Researcher: The target is a bacterial polymerase beta nucleotidyltransferase domain-containing protein, with this sequence: MINNDIKEIKDSLFSIAPYIFSNRPVLFAYLYGSYATGNVHPFSDLDIGVYIDDVPDLKYLELELSLSLEIDAKIESDVRTEVRIINNLPLVVIGNIITEGSLIYSINENIRVDFEVYVRKAYFDFLPVIRRYQNTYTDSAVC

The starting nanobody, numbered sequentially like the target, is: DVQLVESGGGLVQPGGSLRLSCAASESISNIFLMAWYRQGPGEQRELVAVITNSGSTDYADSVKGRFTISRDNAKNMVYLLMSNLRPEDTAVYYCNRLSRDPWGQGTQVTVSS

Modelled complex:
């Protein structure tokens, strides 16, 4: 995928996000994954993490699919959107999303800031585990 | 599962005050967000107030300035102080850890002259 195509997809997403999410039980949302980092490959999904309110657990998959389809319908591209509810993911995983990702929607900035602080505190507690994993896989000084 | 028991509802005149309580069966100190919801007759459940673990709050426009949410992590309690109550505030009030099944029985608040 050409860098211009990535920018156009991201710009479109930022433009439509307020309209899509304001009518849904979404408190804030992040673009993450390859489109957030710019390392897009063929068949890369448009990964979006949403933090939600007032939805029964049984409806999680339905909401994720509904949002994915609505975003796909409004984006002028063949890219496939994958929405994931992040409320119950491990805090380290959420930490990666907010660190590597981009905020695309927020209903209340004070709550969002508190959420990111809360998540990063847990991320800091796991730093020794993360460092050991990184040293095993990514010795960039040798490369 | 965290069990949540709401209490403190009742019948009150317009302009009156009530304090709702929510008792949790487990520690809430590690729960990021606690909230109060309400459901009026024939209406959908709506978010009323939320409070983060560090004390930031937000309120529905309809209750802003009249309701105050608070939490006491040492007692595993969440409170909703309601003042200047209106007939439109009549509802069953529920406490939850943000959009989680199952819901408690709630506590009825009735504001009538």
């Amino acid at each position: 995928m050409i860098n211009n195509d990535i920018k156009e997809i991201k710009d479109s997403l930022f433009s439509i996000a307020p309209y899509i999410f304001s009518n849904r039980p979404v408190l804030f949302a992040y673009l993450y994954g390859s489109y957030a980092t710019g390392n897009v490959h063929p068949f890369s999904d448009l990964d979006i993490g949403v933090y939600i309110d007032d939805v029964p657990d049984l409806k999680y998959l339905e909401l994720e699919l509904s949002l994915s389809l609505e975003i796909d319908a409004k984006i002028e591209s063949d890219v496939r959107t994958e929405v994931r509810i992040i409320n119950n993911l491990p805090l380290v995983v959420i930490g990666n999303i907010i660190t590597e990702g981009s905020l695309i929607y927020s209903i209340n900035e004070n709550i969002r800031v508190d959420f990111e602080v809360y998540v990063r505190k847990a991320y800091f507690d796991f730093l020794p585990v993360i460092r050991r994993y990184q040293n095993t896989y990514t010795d960039s000084a040798v490369c | 599962d965290v069990q949540l028991v709401e209490s403190g509802g009742g019948l009150v005149q317009p302009g009156g005050s009530l304090r709702l309580s929510c008792a949790a069966s487990e520690s809430i100190s590690n729960i990021f967000l606690m909230a109060w919801y309400r459901q009026g007759p024939g209406e959908q459940r709506e978010l009323v107030a939320v409070i983060t673990n560090s004390g930031s709050t937000d309120y529905a426009d309809s209750v802003k300035g009249r309701f105050t949410i608070s939490r006491d992590n040492a007692k595993n309690m969440v409170y909703l102080l309601m003042s200047n109550l209106r007939p439109e505030d009549t509802a069953v009030y529920y406490c939850n850890r943000l959009s989680r099944d199952p819901w408690g029985q709630g506590t009825q608040v009735t504001v009538s002259s």

Modeller: All structures here are computed, and whether a mutation strengthens, weakens or maintains binding is likewise calculated rather than measured.

Researcher: The first step is S56Q, in the nanobody's CDR2. What happens?

Modeller: It is predicted to impair binding. Ser56 hydrogen-bonds to Asp114 on a target helix, whereas the glutamine variant has no reliable pose. The longer side chain may overshoot that partner.

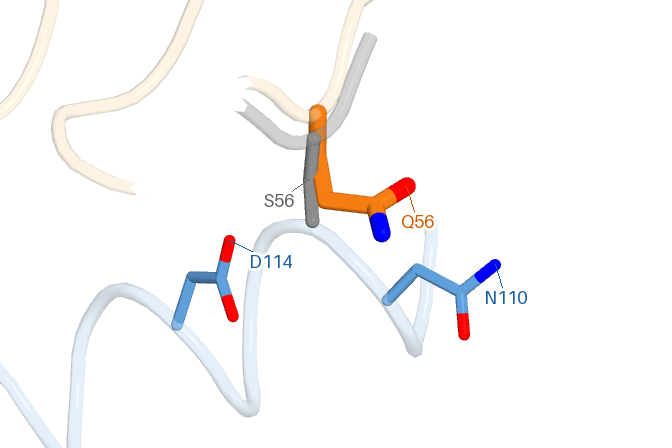
S56Q near target Asn110 and Asp114, with the old side chain gray, the new one orange and target residues blue. Here and below, any dashes link polar atoms that lie close in one sampled model; the text goes by what most predictions agree on, which may be fewer bonds.

Researcher: And the shorter amide, S56N?

Modeller: Predicted binding is weaker than for the parent sequence. Asparagine keeps the hydrogen bond to target Asp114 and also packs against it, so the contacts don't explain the decline. Ser56 stays.

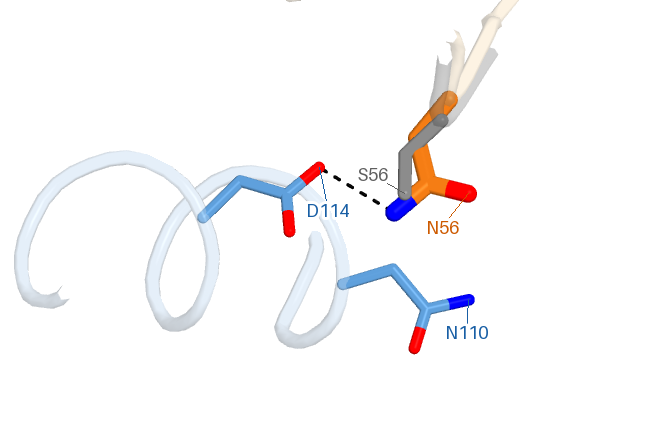
S56N with target Asn110 and Asp114.

Researcher: What about T52V, also in CDR2?

Modeller: The calculation strongly disfavors it, and cannot place the variant confidently. Thr52 packs against target Ile111 and Asp114 and hydrogen-bonds to the latter. Valine has nearly the same shape but no hydroxyl, which suggests that the hydrogen bond matters.

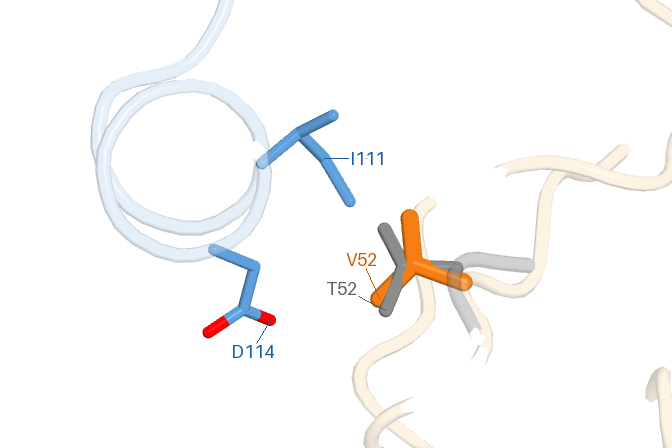
T52V with target Ile111 and Asp114.

Researcher: Suppose S54K, S56K and D58S come together with L98H in CDR3.

Modeller: The predicted effect is strongly negative, with no dependable pose. In the parent sequence, Ser54 and Ser56 hydrogen-bond to target Asp114, Asp58 bonds to target Asn108, and Leu98 rests on target Tyr51 and Asp53. Lysines might seem suited to an aspartate, but could be too long here. No single mutation can be blamed.

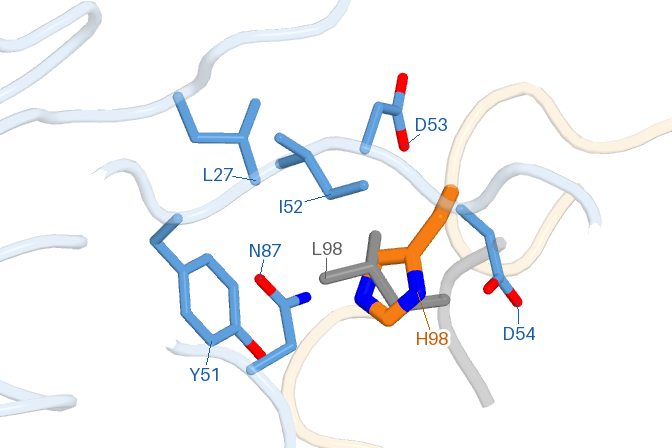
L98H with target Leu27, Tyr51, Ile52, Asp53, Asp54 and Asn87.

Researcher: How does S54A fare?

Modeller: It is predicted to improve binding, and joins the parent sequence. Alanine gives up the serine's hydrogen bond to target Asp114 and only grazes that residue. With the nanobody's Thr52 and Ser56 already bonding there, this hydroxyl may be dispensable, though that doesn't explain the gain.

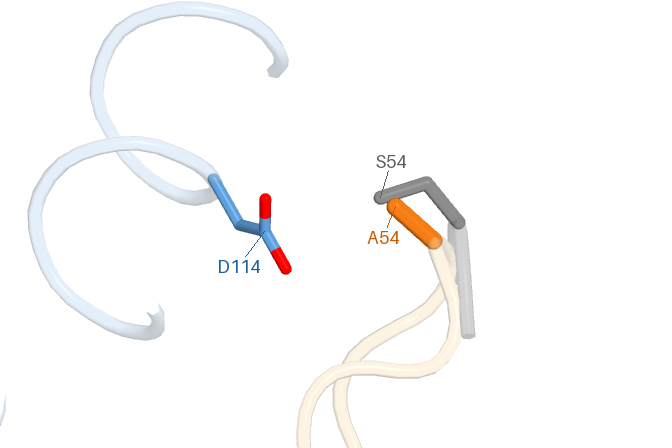
S54A with target Asp114.

Researcher: What does F32W do in CDR1?

Modeller: Predicted binding is about the same, so Phe32 stays. It lies against target Tyr51, Ile111, Asp114, Phe115 and Tyr118, a largely aromatic patch. Tryptophan trades Asp114 for Phe28 and adds a hydrogen bond to Tyr51. Elsewhere, the nanobody's Tyr37 gains a bond to target Asp53 and Leu98 reaches target Leu27, while Leu47 leaves Asp53 and Ser99 loses its bonds to the backbone of target Asp53 and Val55. These shifts may cancel out.

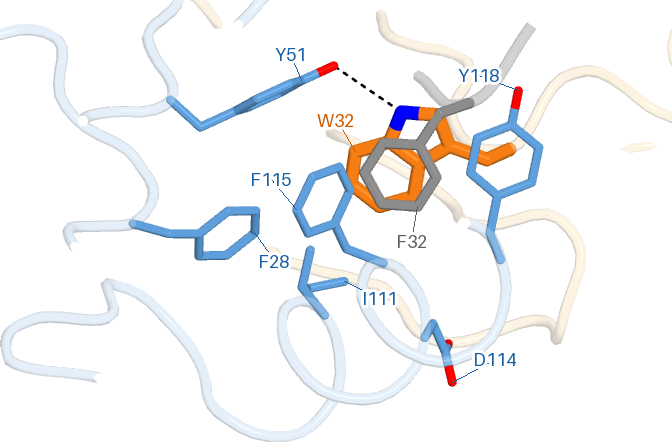
F32W with target Phe28, Tyr51, Ile111, Asp114, Phe115 and Tyr118.

Researcher: And S56Q, now that Ala54 is in place?

Modeller: It is expected to reduce affinity sharply, again without a trustworthy pose. Ser56 here packs against target Asn110 while bonding to Asp114. With the hydroxyl at nanobody position 54 gone, the serine may matter more.

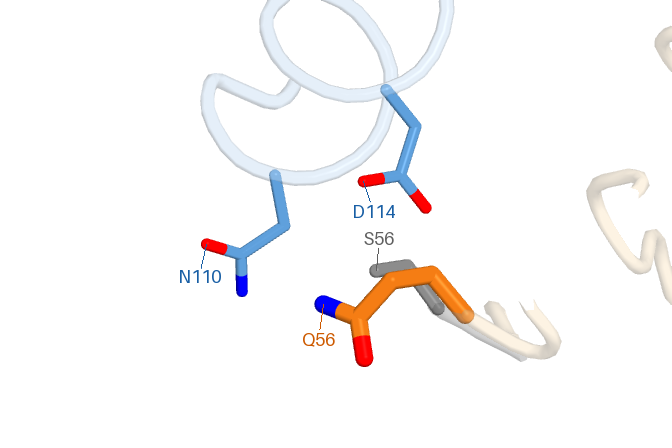
S56Q with target Asn110 and Asp114.

Researcher: What comes of T52N?

Modeller: Predicted binding is much weaker, and the docking becomes uncertain. Asparagine can donate a hydrogen bond, but lacks the branched shape that Thr52 presents to target Ile111 and Asp114. Taken with valine, this suggests that the site needs both threonine's shape and its hydroxyl.

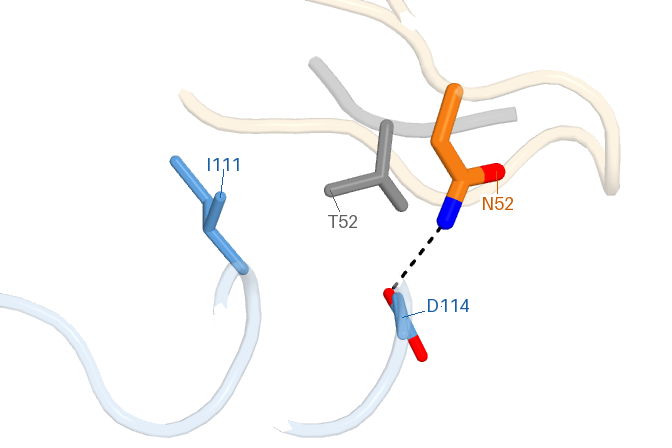
T52N with target Ile111 and Asp114.

Researcher: Take N30W and L33K in CDR1, N53W in CDR2 and S99R in CDR3 together.

Modeller: The set is heavily disfavored by the calculation and yields no convincing complex. Before the change, Asn30 bonds through its backbone to target Tyr118, which the nanobody's Asn53 brushes, and Leu33 skims target Leu27 and Tyr51. Ser99 hydrogen-bonds to the target backbone from Asp53 to Val55. Arginine may be too large to nestle there, but the effects cannot be separated.

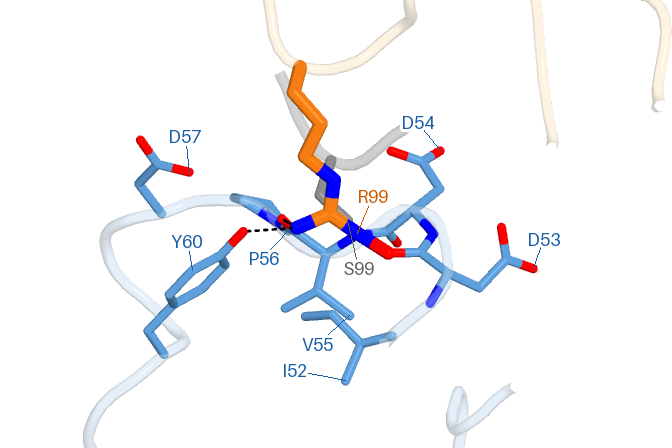
S99R with target Ile52, Asp53, Asp54, Val55, Pro56, Asp57 and Tyr60.

Researcher: What about V50M, in CDR2?

Modeller: It is expected to enhance affinity, so it enters the parent sequence. Valine scarcely reaches target Ile111, while methionine packs against both Ile111 and Leu27. The longer, flexible side chain plausibly fills a hydrophobic gap. Among the accompanying shifts, the nanobody's Asp58 replaces Phe32 against Ile111, and Tyr37 gains a hydrogen bond to target Asp53.

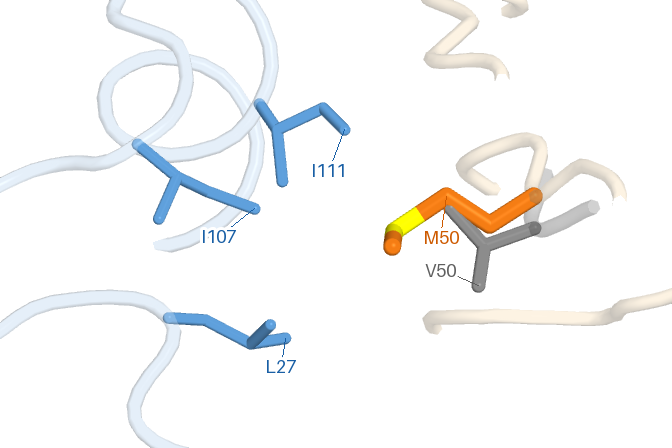
V50M with target Leu27, Ile107 and Ile111.

Researcher: How about combining F32Q, A54L, T57A and L98Y?

Modeller: That is predicted to impair binding severely, leaving no credible pose. Glutamine removes the ring that meets target Tyr51, Phe115 and Tyr118, and larger residues replace Ala54 beside target Asp114 and Leu98 against target Tyr51 and Asp53. Thr57, in CDR2, bonds to target Asn108 through its backbone, which alanine retains. Lost aromatic packing or crowding could be responsible.

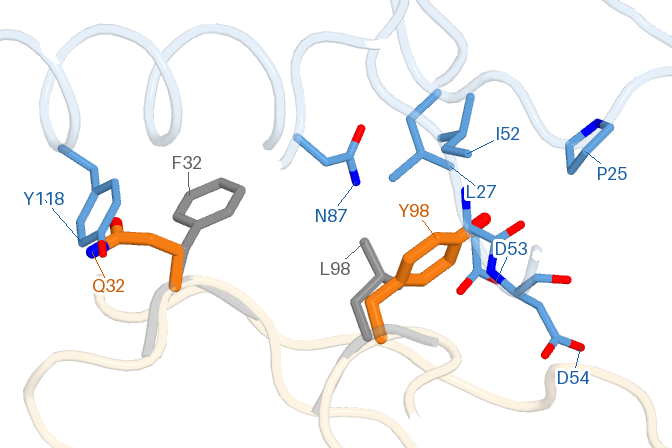
F32Q and L98Y laid onto the earlier design's pose, with target Pro25, Leu27, Ile52, Asp53, Asp54, Asn87 and Tyr118.

Researcher: And R100K, in CDR3?

Modeller: The predicted effect is neutral, and Arg100 is retained. Arginine hydrogen-bonds to Asn88 in a target loop, while lysine keeps the charge but finds no lasting contact. That bond seems to contribute little.

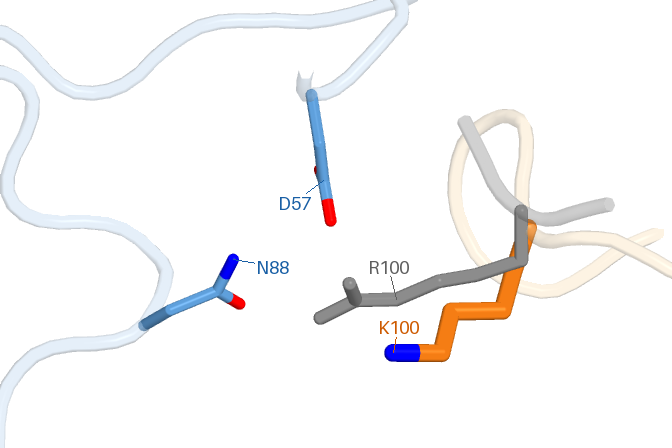
R100K with target Asp57 and Asn88.

Researcher: What happens with G55K, in CDR2?

Modeller: Predicted binding is essentially unchanged, so the parent sequence keeps Gly55. Glycine only brushes target Asp114, and lysine makes no stable contact, presumably pointing into solvent. A positive charge near an acidic residue doesn't guarantee a salt bridge.

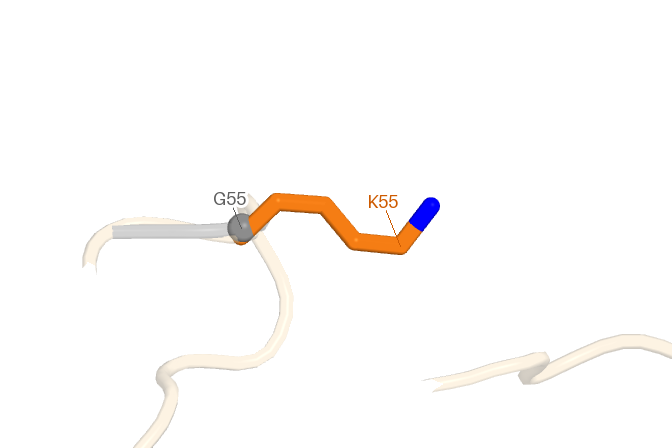
G55K, with no target residue close enough to be drawn.

Researcher: Consider N30R, G55I, S56L and L98P as one step.

Modeller: Affinity is expected to fall steeply, and no pose is well supported. Leucine cannot reproduce the Ser56 bond to target Asp114, and proline may distort CDR3 where Leu98 meets target Tyr51 and Asp53. Asn30 offers only a backbone bond to target Tyr118 and Gly55 hardly any contact, so they look less likely causes, though none is isolated.

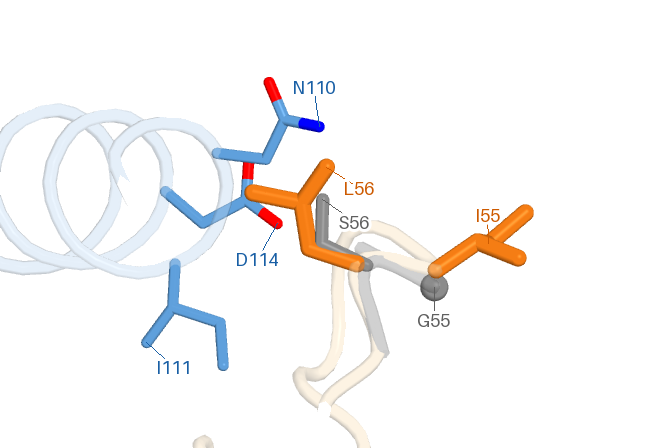
S56L and G55I laid onto the earlier design's pose, with target Asn110, Ile111 and Asp114.

Researcher: What does N30L do alone?

Modeller: The calculation neither favors nor disfavors it, and Asn30 stays. Both residues make the same backbone hydrogen bond to target Tyr118, which probably explains why the side chain matters so little.

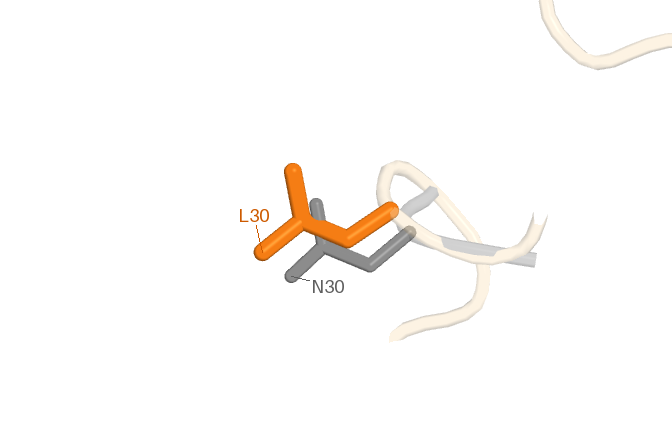
N30L, with no target residue near enough to be drawn.

Researcher: And F32G, L33I, G55P and T57V together?

Modeller: Predicted binding is far weaker, with the placement unresolved. Glycine strips away the Phe32 ring from target Tyr51, Phe115 and Tyr118, a plausible cause. But proline could also reshape CDR2, and the other mutations alter Leu33, near target Leu27, and Thr57, whose backbone bonds to target Asn108.

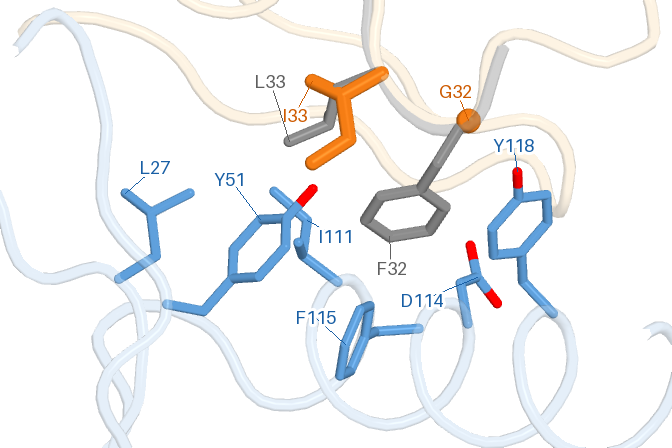
F32G and L33I laid onto the earlier design's pose, with target Leu27, Tyr51, Ile111, Asp114, Phe115 and Tyr118.

Researcher: What about N30G, F32W and R100K with D101G in CDR3?

Modeller: The combination is favored by the calculation and becomes the parent sequence. Trp32 leaves target Asp114, adds packing against Phe28 and Ile111, and hydrogen-bonds to Tyr51. Gly30 loses the backbone bond to target Tyr118, Lys100 this time keeps the bond to target Asn88, and position 101 has no persistent contact before or after. Met50 shifts from target Leu27 to Ile107, and Thr57 loses its bond to target Asn108. F32W and R100K were each neutral in earlier backgrounds, so the credit belongs to the set.

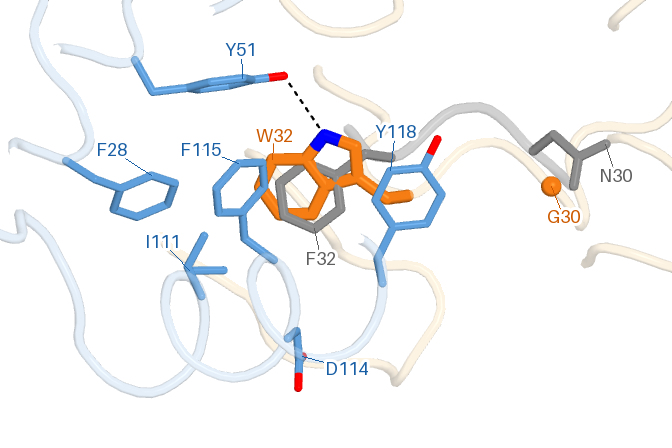
F32W and N30G with target Phe28, Tyr51, Ile111, Asp114, Phe115 and Tyr118.

Researcher: How does T52K fare?

Modeller: It has a large negative predicted effect, with no settled pose, so Thr52 stays. Lysine could in principle pair with target Asp114, but probably cannot fit where threonine sits against Ile111 and Asp114. Like valine and asparagine, it lacks that compact, hydroxyl-bearing shape.

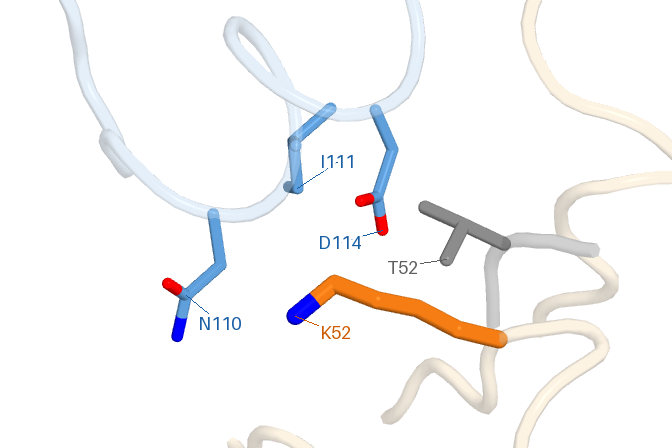
T52K with target Asn110, Ile111 and Asp114.

Researcher: Which design is best overall?

Modeller: The one carrying N30G, F32W, V50M, S54A, R100K and D101G. Its predicted binding is far stronger than the starting nanobody's, and its interface is modelled with confidence. Its sequence is: DVQLVESGGGLVQPGGSLRLSCAASESISGIWLMAWYRQGPGEQRELVAMITNAGSTDYADSVKGRFTISRDNAKNMVYLLMSNLRPEDTAVYYCNRLSKGPWGQGTQVTVSS

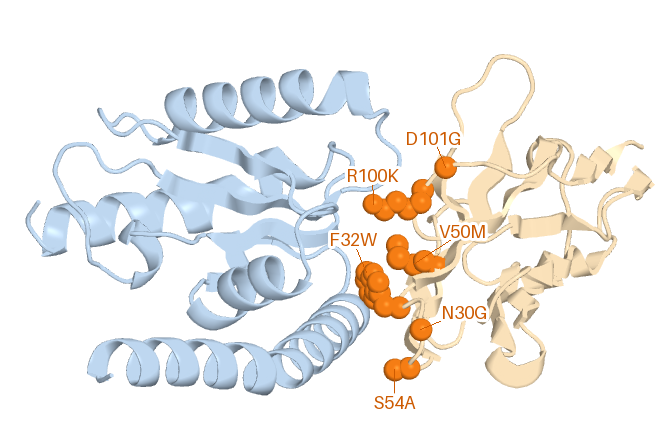
The whole final complex, with the target pale blue, the nanobody pale orange and side chains that differ from the start as orange spheres.

Researcher: So what does this target want from a binder?

Modeller: The predictions favor small hydroxyl residues facing target Asp114: threonine at nanobody position 52 and serine at 56, with alanine preferred to serine at 54. They also favor methionine at 50, against target Ile107 and Ile111, and are consistent with an aromatic ring at 32, on the patch around target Tyr51, Phe115 and Tyr118.

Around this core, the modelled nanobody sets Leu98 against target Leu27, Tyr51 and Asp53, and bonds Asp58 to target Asn108. Its framework meets the target's acidic loop: Tyr37 hydrogen-bonds to Asp53, Arg45 forms a salt bridge with Asp54, and Leu47 and Trp103 add packing, though none of these framework residues is varied.

Nanobody positions 30, 55 and 100 tolerate the single mutations tried. The predictions argue against replacing Thr52 or lengthening Ser56, even with side chains that could pair with an aspartate, and, less conclusively, against removing the ring at 32 or replacing Leu98.